# Designing a minibinder for MobC

The target is the plasmid mobilization relaxosome protein MobC from Fusobacteriaceae.

Target sequence: MKNLSVRLNEEDYNILEIKSNALGVTKNEFIRRIIRLSVIDNIEDFNTNLKELLLLKRSLSNNINQLAKKGHNVEKFEEVKKELDELWESLNQ

Starting binder: SREVRRVLRAALRFLRQAKRTGSATKANLRIVIEIALEAAYLADDDDEDEGIQEVVDLLRELVAQQ

In silico complex, binder last:
């Protein structure tokens, strides 16, 4: 068992105390459980996928400016645009 | 087009991962909304339209969870 000393601000310390008490474990055991979670591995995969998506978006946006053409189905595009505008507005609330 | 299909596959992969892990944020959902709009503008055929609809359906589900 290795010892670690950490400083926590008042807000973080109170959260740790509340959550460890709710689970009936010590603060040390609560911290050990959080460390064992595989969230870091999922975060790396998530960030890799997001980076790829942003690169492809940039390429797509550049092609729109160069091609200056309409899609093959204006009615379908307008239906999709309406749905996406509604989703966008929902995120702003 | 090949670029539209690539970005749709990447968007679907991202959204499925975000759904599975509960890691979607409003900011990254907005990015995918913009991608879906651009893909819809550039779509060449019915298969790309279907891919776009699949992206829209996942977006609707994840936005509702925000």
């Amino acid at each position: 068992m290795k010892n670690l000393s950490v400083r926590l601000n008042e807000e973080d310390y109170n959260i740790l105390e509340i959550k460890s008490n709710a689970l009936g474990v010590t603060k040390n055991e609560f911290i050990r459980r959080i460390i064992r979670l595989s969230v870091i591995d999922n975060i790396e995969d998530f960030n890799t996928n997001l980076k790829e998506l942003l690169l492809l978006k940039r390429s797509l946006s550049n092609n729109i400016n160069q091609l200056a053409k309409k899609g093959h189905n204006v009615e379908k595009f307008e239906e999709v645009k309406k749905e996406l505008d509604e989703l966008w507005e929902s995120l702003n609330q | 087009s090949r670029e539209v299909r690539r970005v749709l596959r990447a968007a679907l992969r991202f959204l499925r991962q975000a759904k599975r892990t509960g890691s979607a944020t409003k900011a990254n959902l907005r990015i995918v909304i913009e991608i879906a709009l651009e893909a819809a503008y550039l779509a060449d055929d019915d298969d790309e339209d279907e891919g776009i609809q699949e992206v829209v359906d996942l977006l609707r589900e994840l936005v509702a969870q925000q």

Every structure and binding outcome here is a computed prediction, and nothing has been measured.

## 1. Glu38Met

How does the Glu38Met variant bind compared with the starting design? It is predicted to bind more tightly and becomes the incumbent, the best design so far. In the binder's second helix, methionine gives up glutamate's hydrogen bond to target Ser61, still touches Leu60, Ser61 and Ile64, and adds Lys57. This largely nonpolar patch probably prefers an uncharged side chain.

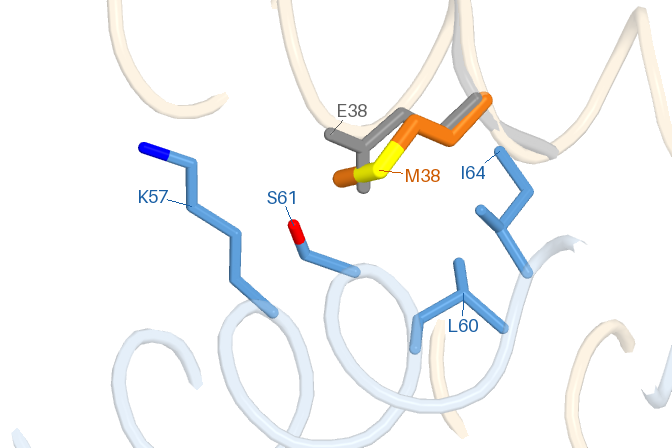
Glu38Met, with the old side chain gray, the new one orange, and target Lys57, Leu60, Ser61 and Ile64 blue. Only one of the repeated predictions is pictured each time, with dashes for its possible hydrogen bonds; the text goes by what most predictions agree on, which may be fewer bonds.

## 2. Val7Ile + Gln17Tyr + Val32Ile

Does Val7Ile + Gln17Tyr + Val32Ile outperform the incumbent? No, it underperforms in the prediction. The isoleucines add packing against target Leu60 and Leu53, while Tyr17 trades a hydrogen bond to target Asn49 for contact with Asn42. That lost bond may matter, but no swap is tested alone.

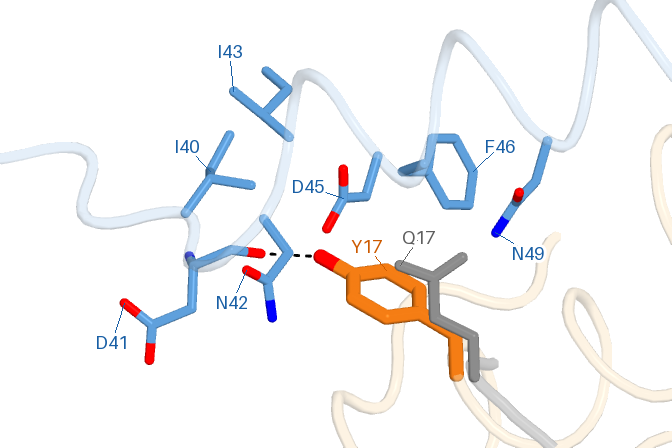
Gln17Tyr beside target Asn42, Phe46 and Asn49.

## 3. Gln17Ser + Tyr41Leu

Would Gln17Ser + Tyr41Leu make the complex more or less stable? Less stable, as modelled. The short serine only grazes target Phe46 and Asn49, losing glutamine's hydrogen bond. Leucine still meets target Ile64 and Phe77, though without an aromatic ring. Either swap could be responsible.

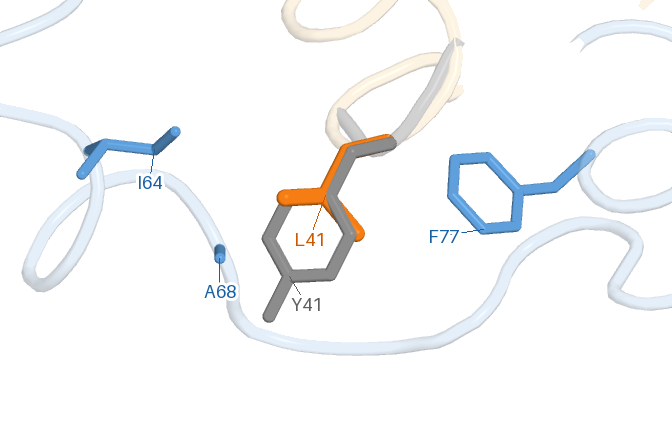
Tyr41Leu beside target Ile64, Ala68 and Phe77.

## 4. Arg2Pro

Is Arg2Pro an upgrade? No, it is predicted to be a sideways move, so the incumbent stays. At the start of the binder's first helix, neither residue makes lasting contact with the target, and proline is generally tolerated in a helix's opening turn.

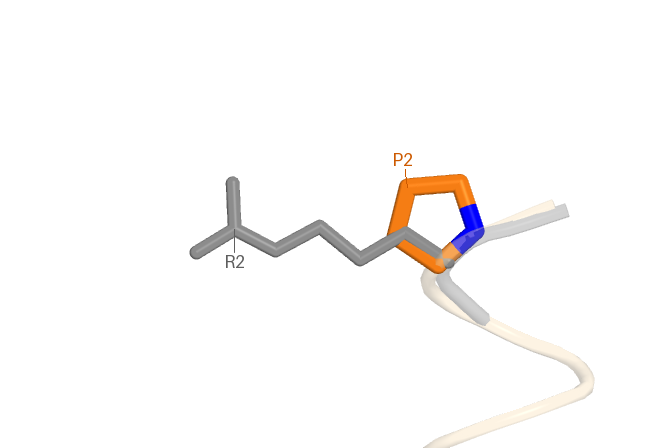
Arg2Pro, with no target residue near enough to draw.

## 5. Glu34Phe

How does Glu34Phe compare with the incumbent? Its predicted binding is weaker. Binder Glu34 forms a salt bridge with target Lys57 and rests against Trp88. Phenylalanine instead meets target Leu23, Phe30 and Leu37, outside the usual site, suggesting that the complex rearranges in this variant.

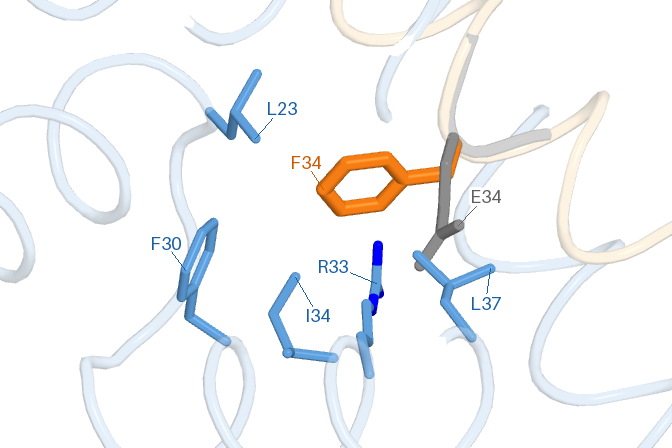
Glu34Phe near target Leu23, Phe30 and Leu37, with the old binder overlaid on the new pose.

## 6. Glu34Arg + Leu42Phe

Does Glu34Arg + Leu42Phe beat the incumbent? No, its computed binding is far worse. Arginine keeps target Trp88 but loses the salt bridge to Lys57, which it may repel. Phenylalanine retains target Leu67 but loses Leu60, Ile64 and Ala68. Binder Met38 and Tyr41 also leave target Ile64, so charge and bulk may both contribute.

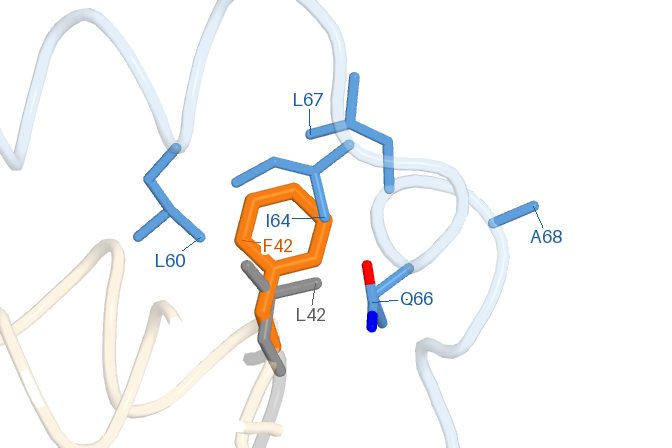
Leu42Phe beside target Leu60, Ile64, Leu67 and Ala68.

## 7. Ala10Met

Would Ala10Met stabilize or destabilize the complex? It is predicted to destabilize it. In the binder's first helix, alanine just brushes target Leu53 and Leu56, whereas methionine presses against Glu52 and Leu56. Hydrogen bonds appear elsewhere, but binder Arg13 loses target Asn49 and binder Leu42 loses target Leu60. The added bulk may shift the fit.

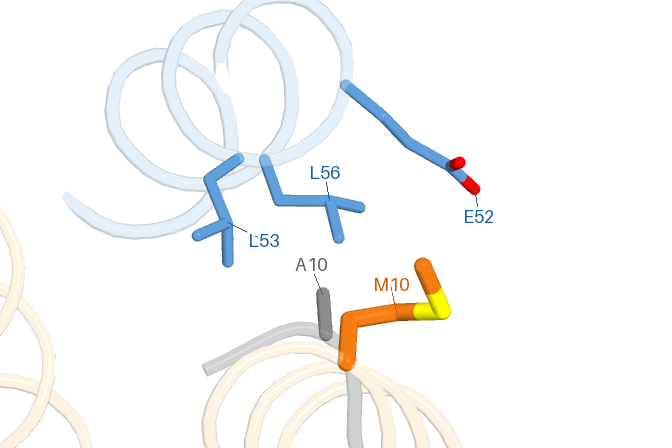
Ala10Met beside target Glu52, Leu53 and Leu56.

## 8. Ile31Asp + Asp44Glu

Is Ile31Asp + Asp44Glu an upgrade? Yes, a predicted one, and both swaps join the incumbent. Binder Asp31 keeps isoleucine's contact with target Leu54 and adds a salt bridge to Lys57. The loop swap at 44 loses a backbone hydrogen bond to target His72, and binder Arg30 releases target Leu91. The new charge pair is the likelier benefit, though it is not isolated.

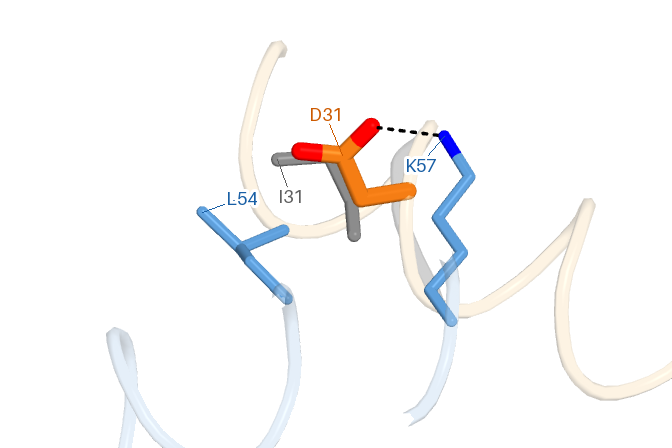
Ile31Asp beside target Leu54 and Lys57.

## 9. Met38Arg

How does Met38Arg bind relative to the new incumbent? Far more weakly, by prediction. Arginine still touches target Leu60, Ser61 and Ile64, and hydrogen-bonds to Ser61 as the original glutamate does. With either charge, that bond apparently cannot repay the cost of shedding water beside nonpolar residues.

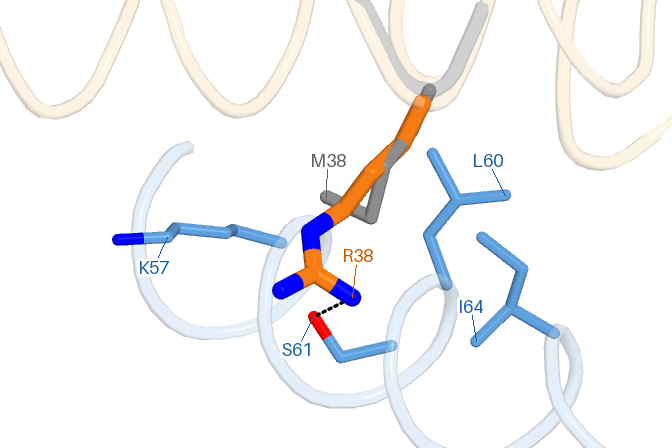
Met38Arg beside target Lys57, Leu60, Ser61 and Ile64.

## 10. Glu34Phe + Met38Leu

Does Glu34Phe + Met38Leu outperform the incumbent? No, it falls far short in the model. Phenylalanine touches target Lys57 without a salt bridge and loses Trp88. Branched leucine keeps target Leu60 but misses Ser61 and Ile64. Glu34Phe is already unfavorable alone, so leucine's share is uncertain.

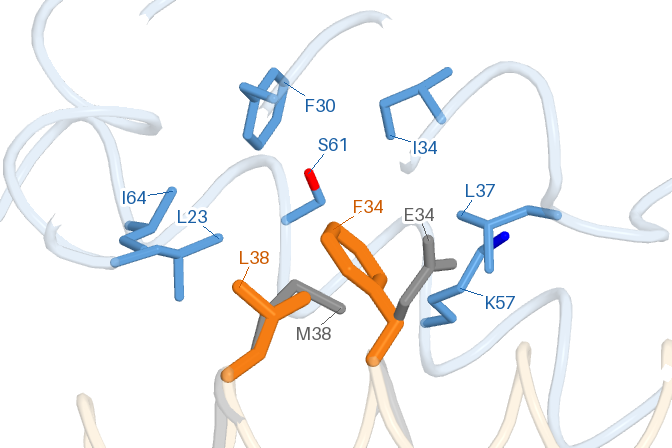
Glu34Phe + Met38Leu with target Phe30, Lys57, Ser61 and Ile64, the old binder overlaid on the new pose.

## 11. Val7Thr + Ser23Leu + Leu42Ala

Would Val7Thr + Ser23Leu + Leu42Ala leave the complex more or less stable? More stable, as predicted, and all three swaps are carried forward. Binder loop residue 23 extends from target Phe46 to Asn42 and Ile43, plausibly burying more nonpolar surface. Threonine keeps target Leu56, while alanine retains only Leu67. Binder Glu3 gains hydrogen bonds to target Ser59 and the Leu60 backbone. No single swap can take the credit.

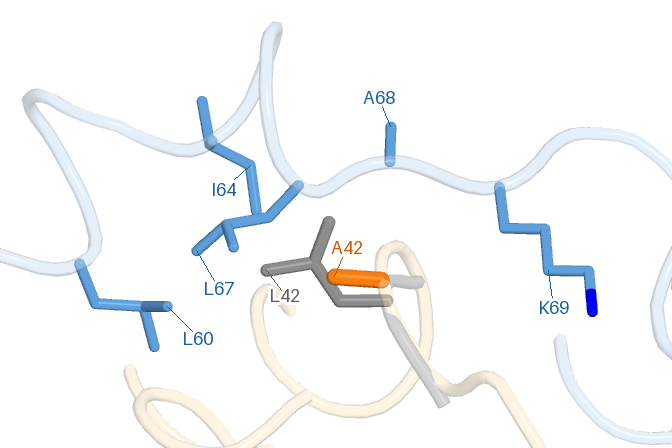
Leu42Ala beside target Leu60, Ile64, Leu67 and Ala68.

## 12. Glu3Phe + Ala24Leu + Leu59Gly

Is Glu3Phe + Ala24Leu + Leu59Gly an upgrade? No, it is a large predicted downgrade. Phenylalanine lies against the target but forfeits glutamate's hydrogen bonds to Ser59, Asn63 and the Leu60 backbone. Binder positions 24 and 59 make little contact before or after, although glycine may loosen the third helix.

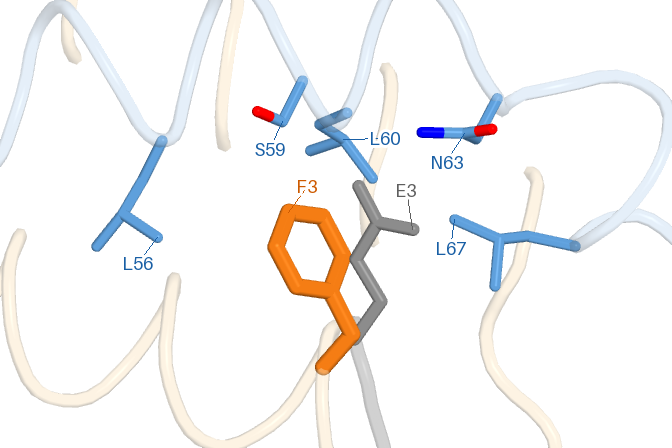
Glu3Phe beside target Leu56, Ser59, Leu60, Asn63 and Leu67.

## 13. Ala42Val

How does Ala42Val compare with the incumbent? Predicted binding is about the same, so alanine stays. Valine reaches target Ile64 and Ala68 as well as Leu67, while binder Glu3 loses its contact with Leu67. Extra packing here brings no evident gain.

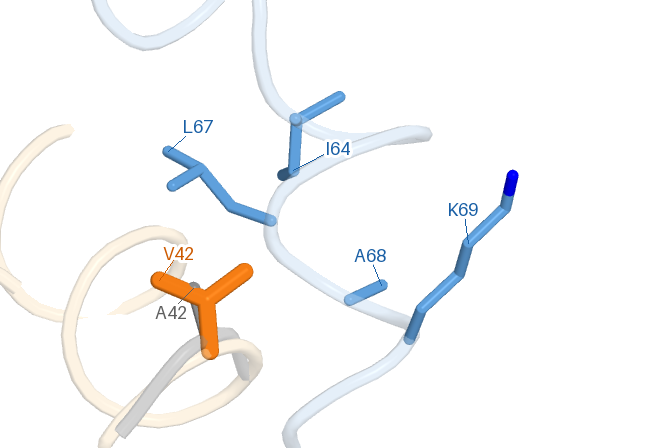
Ala42Val beside target Ile64, Leu67 and Ala68.

## 14. Leu23Phe

Does Leu23Phe outperform the incumbent? No, the prediction puts it on par, and leucine remains. Both side chains cover target Asn42, Ile43 and Phe46, and some contacts slip elsewhere. Leucine seems to supply enough nonpolar surface already.

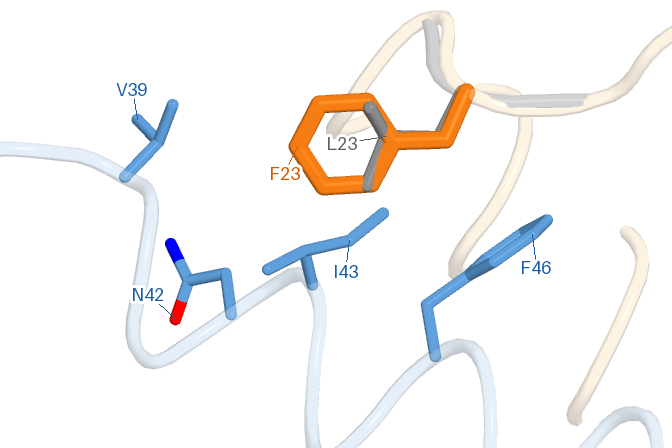
Leu23Phe beside target Asn42, Ile43 and Phe46.

## 15. Phe14Trp

Would Phe14Trp change the complex's stability? It is modelled as about equally stable, so the incumbent stands. Tryptophan keeps target Phe46, Leu50 and Leu53 and adds Asn49, while binder Asn28 loses target Leu50. This hydrophobic patch appears to accept either aromatic side chain.

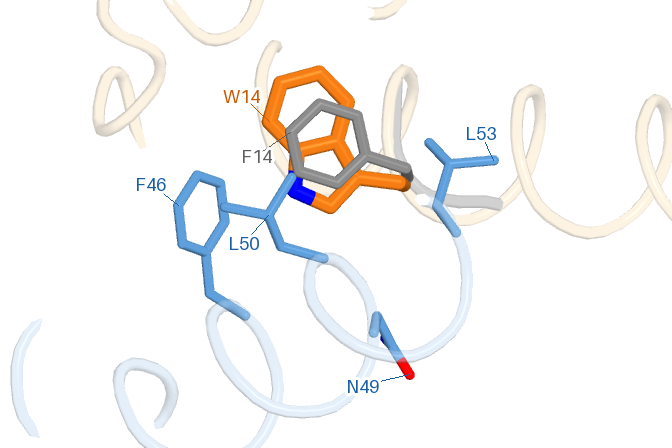
Phe14Trp beside target Phe46, Asn49, Leu50 and Leu53.

## 16. Asp31Gln + Glu44Ser

Is Asp31Gln + Glu44Ser an upgrade? No, it is a computed sideways move and is not kept. Glutamine replaces the salt bridge to target Lys57 with a hydrogen bond, suggesting that a neutral polar partner can suffice. Serine keeps target Lys69 but loses the backbone hydrogen bond that the incumbent's Glu44 now makes to His72.

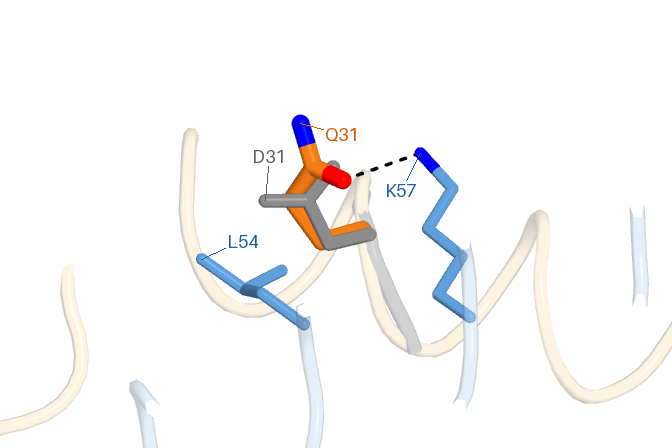
Asp31Gln beside target Leu54 and Lys57.

## 17. Thr7Phe + Asn28Leu

How does Thr7Phe + Asn28Leu bind compared with the incumbent? It is expected to bind far more weakly. Binder residue 7 moves from target Leu56 to Leu53, and residue 28 adds target Phe46 to Leu50. Binder Glu3, Leu23 and Asp31 each lose part of their hold, hinting that the new side chains disturb the fit.

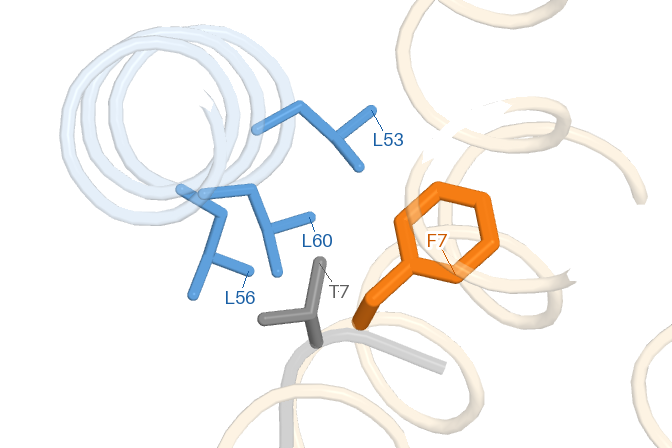
Thr7Phe beside target Leu53, Leu56 and Leu60.

## 18. Gln17Ser + Asp46Glu + Gln53Arg

Does Gln17Ser + Asp46Glu + Gln53Arg beat the incumbent? No, predicted performance is level, and nothing is adopted. Serine loses target Phe46 but this time keeps the hydrogen bond to Asn49. In the third helix, arginine exchanges a hydrogen bond to target Lys76 for a salt bridge with Glu83, while binder residue 46 still only skims target His72.

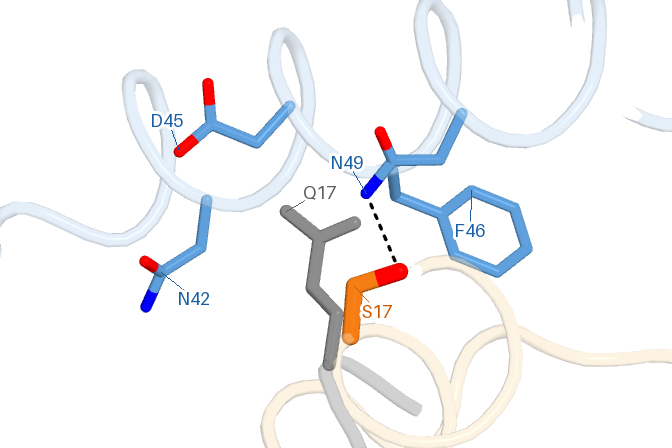
Gln17Ser beside target Asn42, Asp45, Phe46 and Asn49.

## 19. Asp31Gln + Met38Glu + Ala42Leu

Would Asp31Gln + Met38Glu + Ala42Leu make the complex more or less stable? Less stable, by prediction. Glutamine keeps target Leu54 but here makes no bond to Lys57. Glutamate regains the hydrogen bond to target Ser61 while returning charge to that nonpolar patch, and leucine touches target Leu60 and Ile64 instead of Leu67. Variant 1 makes Met38Glu a likely contributor.

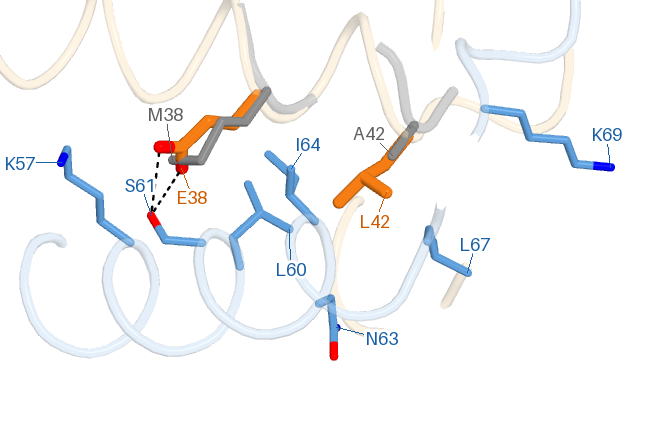
Met38Glu + Ala42Leu beside target Leu60, Ser61, Ile64 and Leu67.

## What the predictions favor

The best design is variant 11, which carries Val7Thr + Ser23Leu + Ile31Asp + Glu38Met + Leu42Ala + Asp44Glu and is predicted to bind far better than the start, with a confidently modelled interface.

Final binder: SREVRRTLRAALRFLRQAKRTGLATKANLRDVIEIALMAAYAAEDDDEDEGIQEVVDLLRELVAQQ

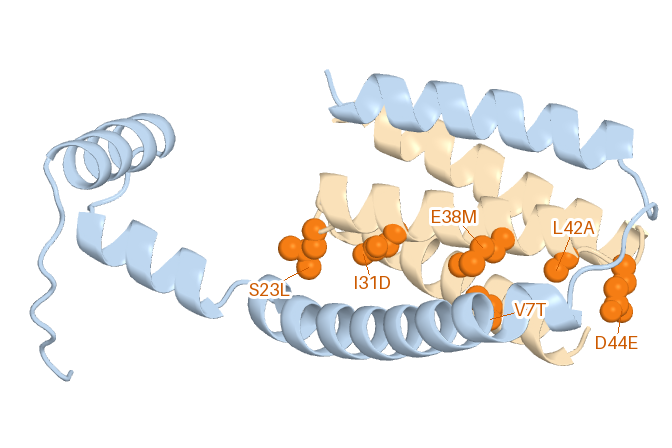
The final complex, with the target pale blue, the binder pale orange and side chains that differ from the start as orange spheres.

In the binder's second helix, the predictions favor methionine at 38 against target Leu60 and Ile64, with glutamate at 34 and a polar partner at 31 engaging target Lys57. Alanine or valine suffices at 42.

Around target Phe46, they favor an aromatic residue at binder position 14 and accept leucine or phenylalanine at 23. Combined swaps suggest keeping a hydrogen-bonding side chain at 3 and a small one at 7. Nonpolar binder residues Ile33, Leu37, Val56 and Val63 cover the target helix from Phe77 to Leu91, though no variant tests them.

The predictions argue against charge at binder position 38, loss of the salt bridge at 34, and added bulk at 10, and less certainly against aromatic rings at 3, 7 or 42.